# A nanobody against a DUF3572 protein, substitution by substitution

The starting design is a nanobody that sits on a mostly helical surface of a DUF3572 domain-containing protein from Pseudorhodoplanes sp.

Target sequence: MLLGDLIRKFDDGNAALEALMSLNDLALVTRVEAAARENELPVGEYAARATRRYIDQASDEDWLTLIGQMARVTDPAEYFLRQALAQALAGKFG

Starting nanobody: DVQLQESGGGLVQAGGSLRLSCAASGSLLDLLQTGWWRQAPGKEREFVARITIFGKTRLADSVKGRFTISIDSAENTLALQMNRLKPEDTAVYYCFAISSGAYWGQGTQVTVSS

Modelled complex:
């Protein structure tokens, strides 16, 4: 599956929830759950919206940094999801 | 791997128009982002325009209102329509794509004479 295909599936809240849970990162999941509750959204939908906003609104510098790091990791899709969620939790992109 | 090939560059008088095209080896619609950067002699590469996998476009402030970016899905080509060209737009224009990494074309020269 191409990375783009995976990202299109992430726009679906169910697929995003599955991907979030597969990260095996309890601290991240807990933070995402809390943020989703604060925004009155299901966890998966919050994650999907965070991912979409990152893709659509990240600066050119953010993209260059992300691409550089993705080239150095075993699972670029996992790395991307962590970065998109981290940015949303920091209050970036709303 | 994504292979990219630009075309459509050339010499044009100030105020004129050019349309750049970029052909890709895979579907452009499956890319996280695709677009154009440019590099003038003696300067660093600068962002021009991009479109995301969700269809959202962004253009650099210096080209807003003059340039338009689009994907022709039937031909699987990325286009940059450049209108009201200025000498300052003179540069090598590079097509780029973001998927599992960054991929760049070899560039096409655009020269705008005063």
């Amino acid at each position: 599956m191409l990375l783009g295909d995976l990202i299109r599936k992430f726009d679906d809240g169910n697929a995003a929830l599955e991907a979030l849970m597969s990260l095996n990162d309890l601290a991240l999941v807990t933070r995402v759950e809390a943020a989703a509750r604060e925004n009155e959204l299901p966890v998966g939908e919050y994650a999907a919206r965070a991912t979409r906003r990152y893709i659509d609104q990240a600066s050119d510098e953010d993209w260059l940094t992300l691409i550089g790091q993705m080239a150095r990791v075993t699972d670029p899709a996992e790395y991307f999801l962590r970065q998109a969620l981290a940015q949303a939790l920091a209050g970036k992109f709303g | 791997d994504v292979q990219l090939q630009e075309s459509g560059g050339g010499l044009v008088q100030a105020g004129g128009s050019l349309r750049l095209s970029c052909a890709a080896s895979g579907s452009l619609l499956d890319l996280l982002q695709t677009g154009w950067w440019r590099q003038a002699p003696g300067k660093e590469r600068e962002f021009v325009a991009r479109i995301t996998i969700f269809g959202k476009t962004r253009l650099a402030d210096s080209v807003k209102g003059r340039f338009t970016i689009s994907i022709d899905s039937a031909e699987n080509t990325l286009a940059l329509q450049m209108n009201r060209l200025k000498p300052e737009d003179t540069a090598v224009y590079y097509c780029f794509a973001i998927s599992s990494g960054a991929y760049w074309g070899q560039g096409t020269q655009v020269t705008v004479s005063s």

All structures and outcomes here are computed, with no binding measurements behind them. Numbering runs sequentially along each chain, without an antibody scheme.

In CDR1, L32 rests against the target's L3, I7 and W63. CDR2 gathers around target I55 and D56, while CDR3 reaches target W63 and I67. Each mutant is made from and compared with the baseline, the best design so far.

## Across the CDR loops

I53->S replaces a CDR2 isoleucine that touches target G4, I7, R8 and I55, with a backbone hydrogen bond to R8. Under this substitution, the predicted interface becomes weaker, and the baseline stays. No reliable pose emerges; serine is probably too small and polar to cover this patch.

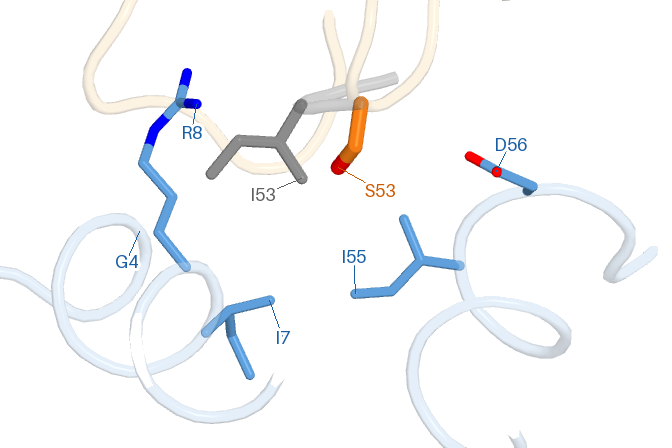
I53->S overlaid on the earlier pose, with the old side chain gray, the new one orange, and target G4, I7, R8 and I55 blue. Each close-up shows one of several predicted models, with close polar atoms joined by dashes; only those that persist from model to model count as bonds in the text.

S99->D changes a CDR3 serine that only grazes target L3 and M70. As a result, a great deal of predicted affinity is gained, and this mutant becomes the baseline. D99 lies against target L2 and L3 and hydrogen-bonds to the backbone of L3 and G4, while binder L31 picks up target L2. The carboxylate likely caps the start of a helix, where backbone NH groups lack partners.

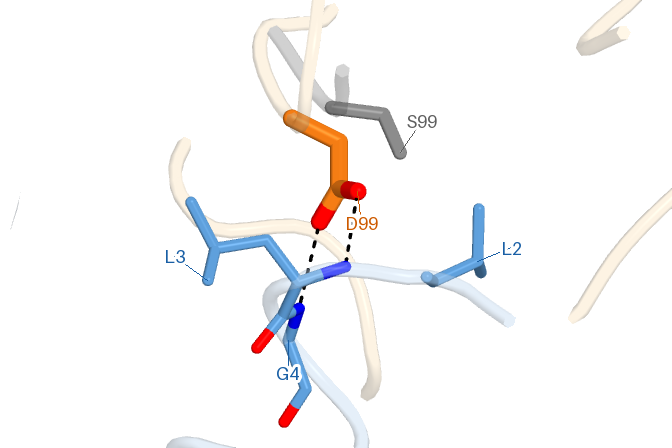
S99->D beside target L2, L3 and G4.

R58->N removes a CDR2 arginine that forms a salt bridge with target D60 and a hydrogen bond to the backbone of A58. The mutant is modelled as a looser binder and is dropped. N58 just brushes target D56. Binder R50 trades its D56 bond for the D60 bridge, but this apparently cannot make up for the lost reach and charge.

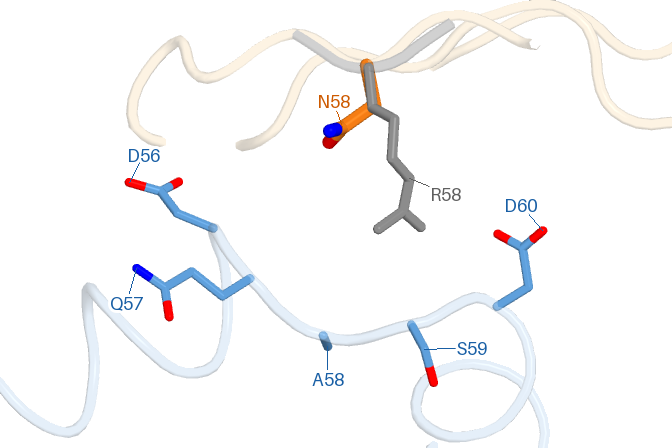
R58->N near target D56, A58 and D60.

F54->W enlarges the CDR2 ring lying against target I7, R52, I55 and D56. The computed interface becomes much weaker, so F54 stays. The mutant cannot be placed with confidence, perhaps because tryptophan is too bulky for the site.

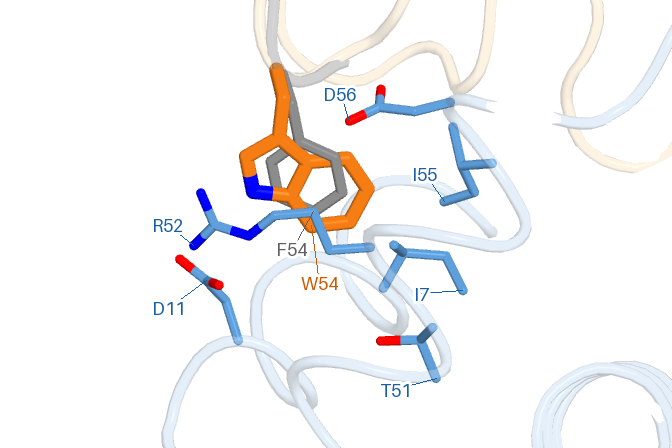
F54->W among target I7, D11, R52, I55 and D56.

D30->T replaces a CDR1 aspartate that pairs with target R8 but sits near the like-charged D5. Predicted affinity is neither gained nor lost, and the baseline stands. T30 hardly meets the target, and binder L31 loses target L2. Giving up an attraction and a repulsion together may roughly cancel out.

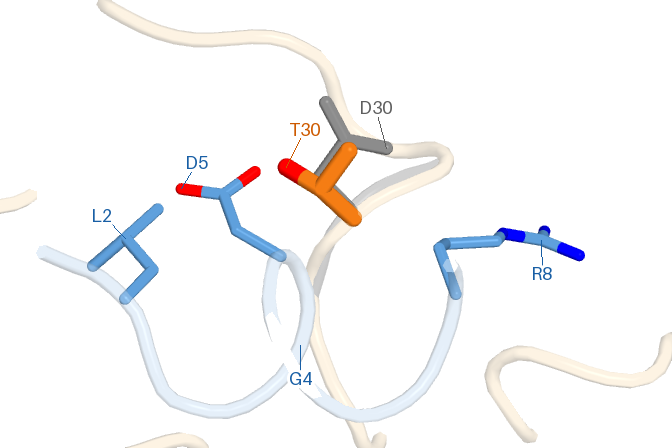
D30->T near target L2, G4, D5 and R8.

L29->R, L31->H and F54->E come together. In CDR1, L29 bonds through its backbone to target R8 and L31 touches target L2, while F54 covers the patch around target I55. The result is predicted to bind far more loosely and is discarded. It has no dependable pose. Glutamate beside target D56 is a plausible cause, but the three effects cannot be separated.

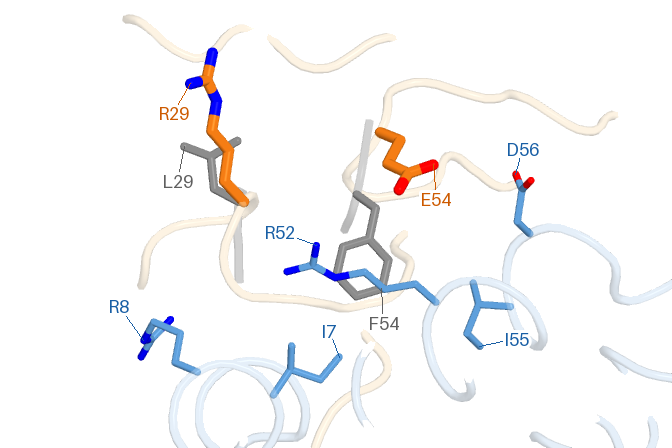
F54->E and L29->R with target I7, R8, R52, I55 and D56.

## Around target I55, D56 and R8

T52->M swaps a CDR2 threonine that touches target I55 and hydrogen-bonds to D56. Under this change, the modelled interface weakens greatly, so T52 remains. The pose is uncertain, but methionine lacks the hydroxyl and probably needs more room than the site offers.

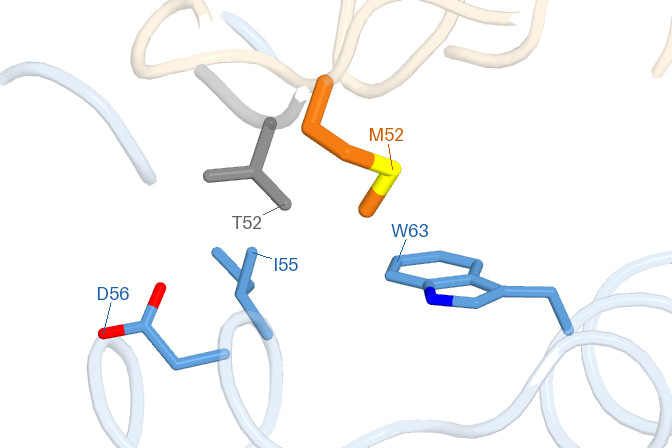
T52->M beside target I55, D56 and W63.

F54->D puts a short acid in place of the ring contacting target I7, R52, I55 and D56. Much predicted affinity is lost, and the mutant is set aside. No convincing complex forms. Aspartate likely gives up hydrophobic packing while bringing negative charge close to target D56.

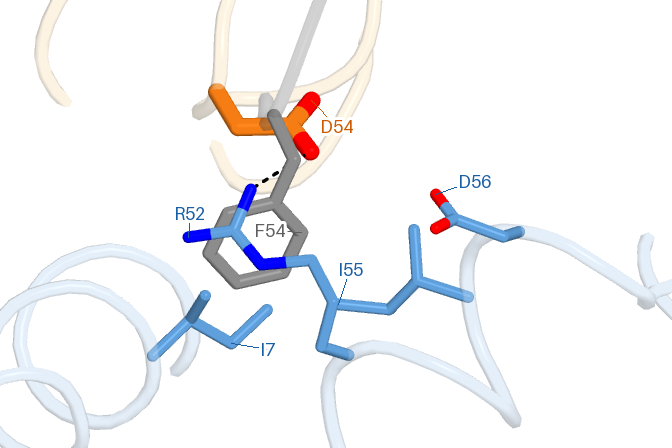
F54->D facing target I7, R52, I55 and D56.

D30->Y exchanges the CDR1 salt bridge to target R8 for an aromatic ring. This mutant is expected to bind about as tightly as the baseline, which is retained. Y30 leans on target G4, D5 and R8. With threonine also tolerated, the position seems permissive.

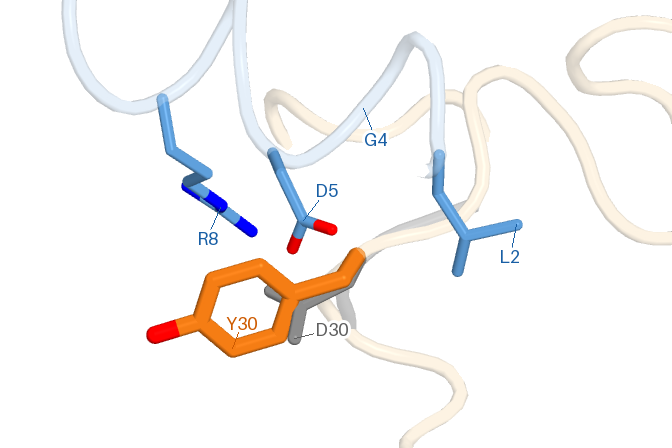
D30->Y alongside target G4, D5 and R8.

R50->E reverses the charge of a CDR2 residue that hydrogen-bonds to the backbone of target D56. The predicted interface becomes far weaker, and R50 is kept. No pose is trustworthy. Glutamate cannot donate that bond and is presumably repelled by target D56 and D60.

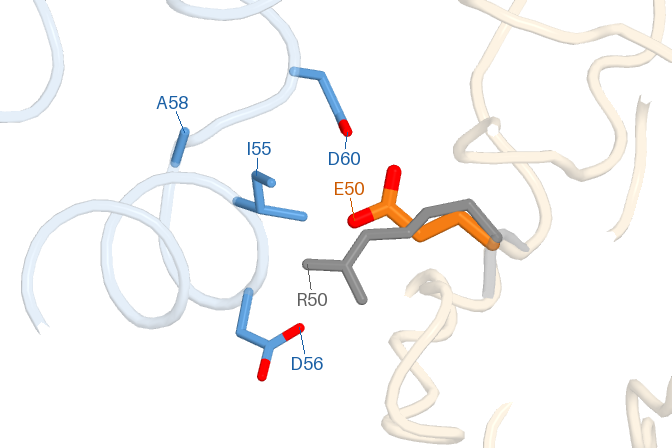
R50->E overlaid on the earlier pose, near target I55, D56, A58 and D60.

R50->Y, T52->Y and F54->D jointly alter CDR2 residues that all contact target D56, with T52 and F54 also touching I55. Computed affinity falls steeply, and the baseline holds. The mutant finds no clear placement. F54->D alone could account for that, so little can be inferred about the tyrosines.

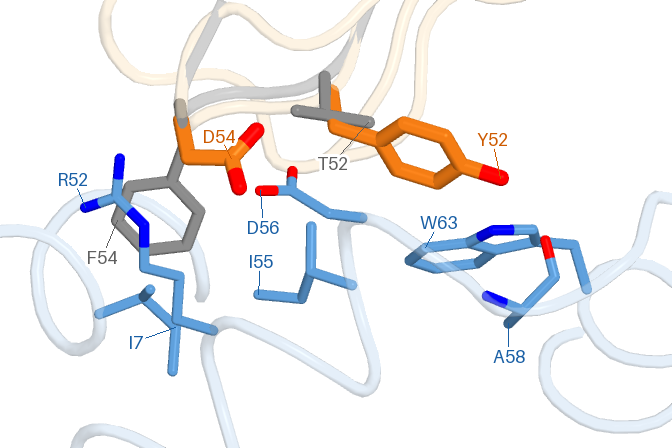
F54->D and T52->Y overlaid on the earlier pose, with target I7, R52, I55, D56 and W63.

I53->A trims the CDR2 side chain that now lies on target G4, R8 and I55. The mutant is modelled as a much looser binder and is not kept. Its pose is unresolved. Together with the serine result, this suggests that the position needs a sizeable nonpolar side chain.

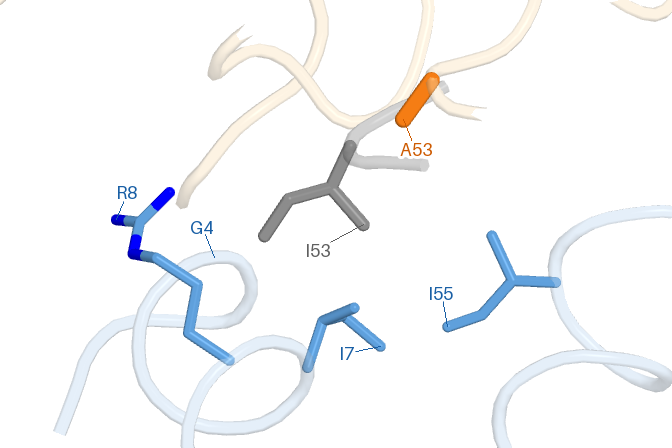
I53->A against target G4, I7, R8 and I55.

## The target's N-terminus and the face around W63

D99->F replaces the CDR3 aspartate bonded to the backbone of target L3 and G4. Under this substitution, the predicted interface is much weaker, so D99 stays. There is no reliable pose to inspect, but phenylalanine's side chain cannot accept those hydrogen bonds, which fits the helix-capping interpretation.

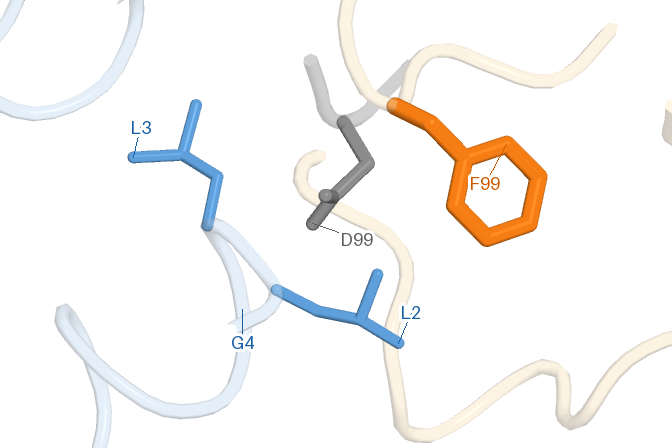
D99->F beside target L2, L3 and G4.

L32->V shortens the CDR1 leucine nestled among target L3, I7, W63 and F80. As a result, modelled affinity is lost, and leucine is retained. V32 picks up target I55 but no longer reaches F80, and losses elsewhere include the salt bridge from binder R58 to target D60. Leucine's extra length probably fills this hydrophobic site better.

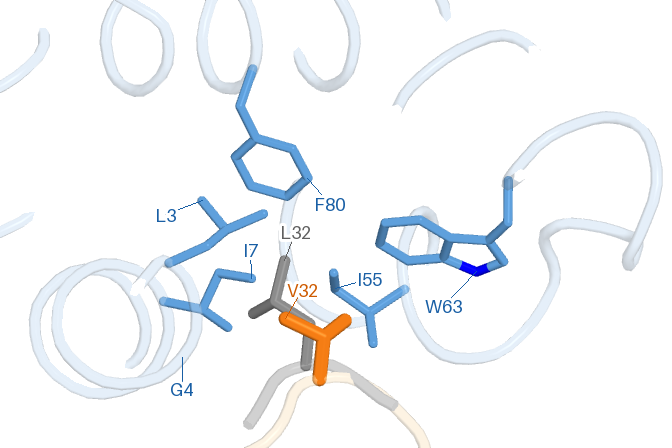
L32->V among target L3, I7, I55, W63 and F80.

I98->N puts a polar amide where a CDR3 isoleucine touches target W63 and I67. The mutant is a tighter predicted binder and becomes the baseline. N98 keeps W63 and releases I67. Meanwhile, binder D30 gains a backbone-to-backbone hydrogen bond with target G4 and contact with D5, and binder L32 also meets G4. The benefit may come from letting CDR1 settle more closely.

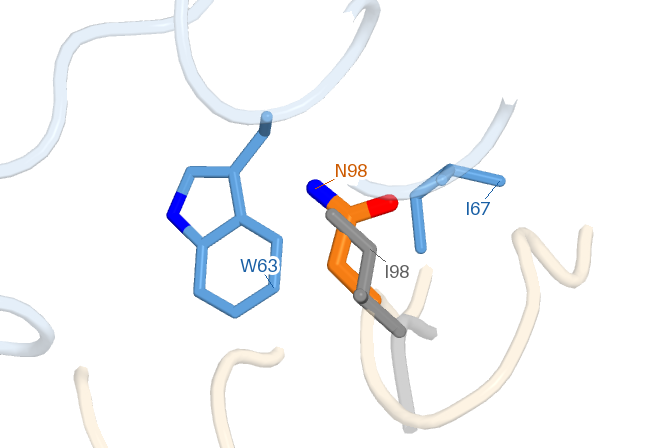
I98->N next to target W63 and I67.

D30->N, I53->M and S100->F span all three CDRs. At this point D30 contacts target G4, D5 and R8, I53 touches only G4, and S100 skims M1, L2, L3, I67 and M70. The computed interface becomes stronger, and all three are carried forward.

N30 gives up the R8 salt bridge and G4 bond but hydrogen-bonds to target D5. M53 covers target G4, I7, R8 and I55, with a backbone bond to R8, and F100 rests on target L2, L3, P76 and A77. Reduced repulsion and broader packing may both help, though no single substitution can be credited.

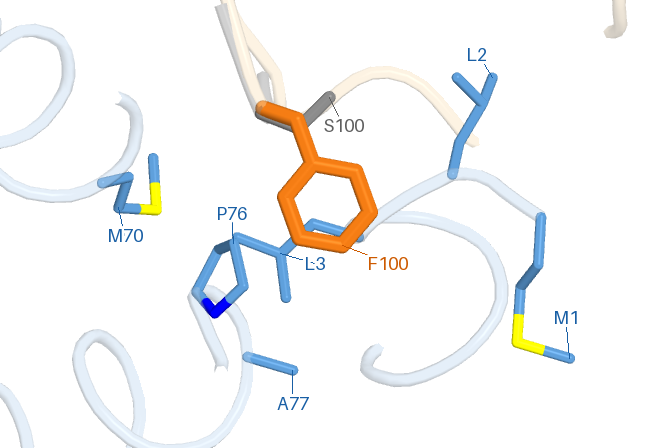
S100->F among target L2, L3, P76 and A77.

F100->N removes that CDR3 ring from target L2, L3, P76 and A77. Predicted affinity is essentially unchanged, and F100 stays. N100 instead hydrogen-bonds to the backbone of target M1, so a polar contact can apparently stand in for the ring's packing.

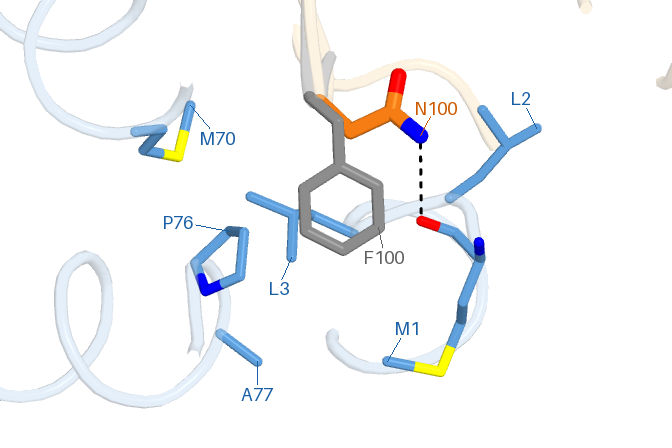
F100->N near target M1, L2, L3, P76 and A77.

N98->L makes the CDR3 residue touching target W63 hydrophobic again. The mutant is expected to bind far more loosely, and N98 is kept. L98 reaches target I67 as well as W63, but binder V2, L32 and Q33 lose target L2, F80 and W63, respectively. Isoleucine and leucine both touch I67 and both trail asparagine, suggesting that this contact comes at a cost to the fit elsewhere.

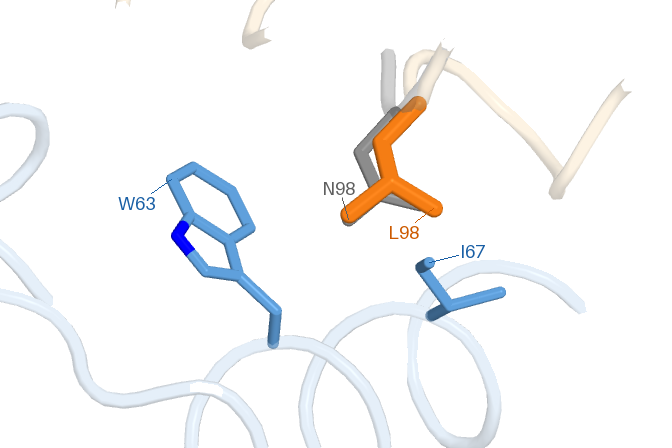
N98->L next to target W63 and I67.

## CDR2 at target D56

K56->R changes a CDR2 lysine that lies against target D56. The modelled interface becomes neither stronger nor weaker, so lysine remains. Arginine makes the same contact, and either long, positive side chain seems adequate.

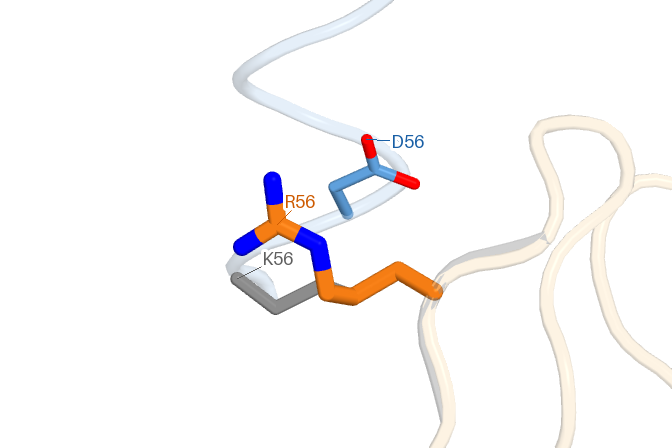
Binder K56->R beside target D56.

## What this surface asks of a binder

The best design carries D30->N, I53->M, I98->N, S99->D and S100->F. It is predicted to bind far better than the start, with a confidently modelled interface.

Final nanobody: DVQLQESGGGLVQAGGSLRLSCAASGSLLNLLQTGWWRQAPGKEREFVARITMFGKTRLADSVKGRFTISIDSAENTLALQMNRLKPEDTAVYYCFANDFGAYWGQGTQVTVSS

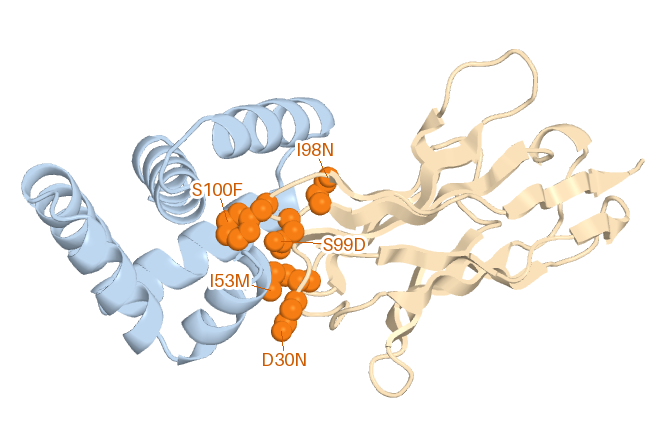
The final complex, with the target pale blue, the binder pale orange, and side chains that differ from the start as orange spheres.

The predictions favor aspartate at binder position 99, where it accepts hydrogen bonds from the backbone of target L3 and G4. Next door at 98, they prefer asparagine to isoleucine or leucine, even though it touches less of the target.

Hydrophobic packing is best served by leucine at binder position 32, a substantial nonpolar residue such as isoleucine or methionine at 53, and phenylalanine at 54. Facing the target's acidic D56 and D60, the models favor arginines at 50 and 58 and a compact hydrogen-bonding threonine at 52. Binder positions 30 and 100 tolerate varied chemistry, and 56 accepts lysine or arginine.

The changes predicted to hurt are shrinking 32, 53 or 58, enlarging 52 or 54, placing an acid at 50 or 54, and trading the polar residues at 98 and 99 for hydrophobic ones.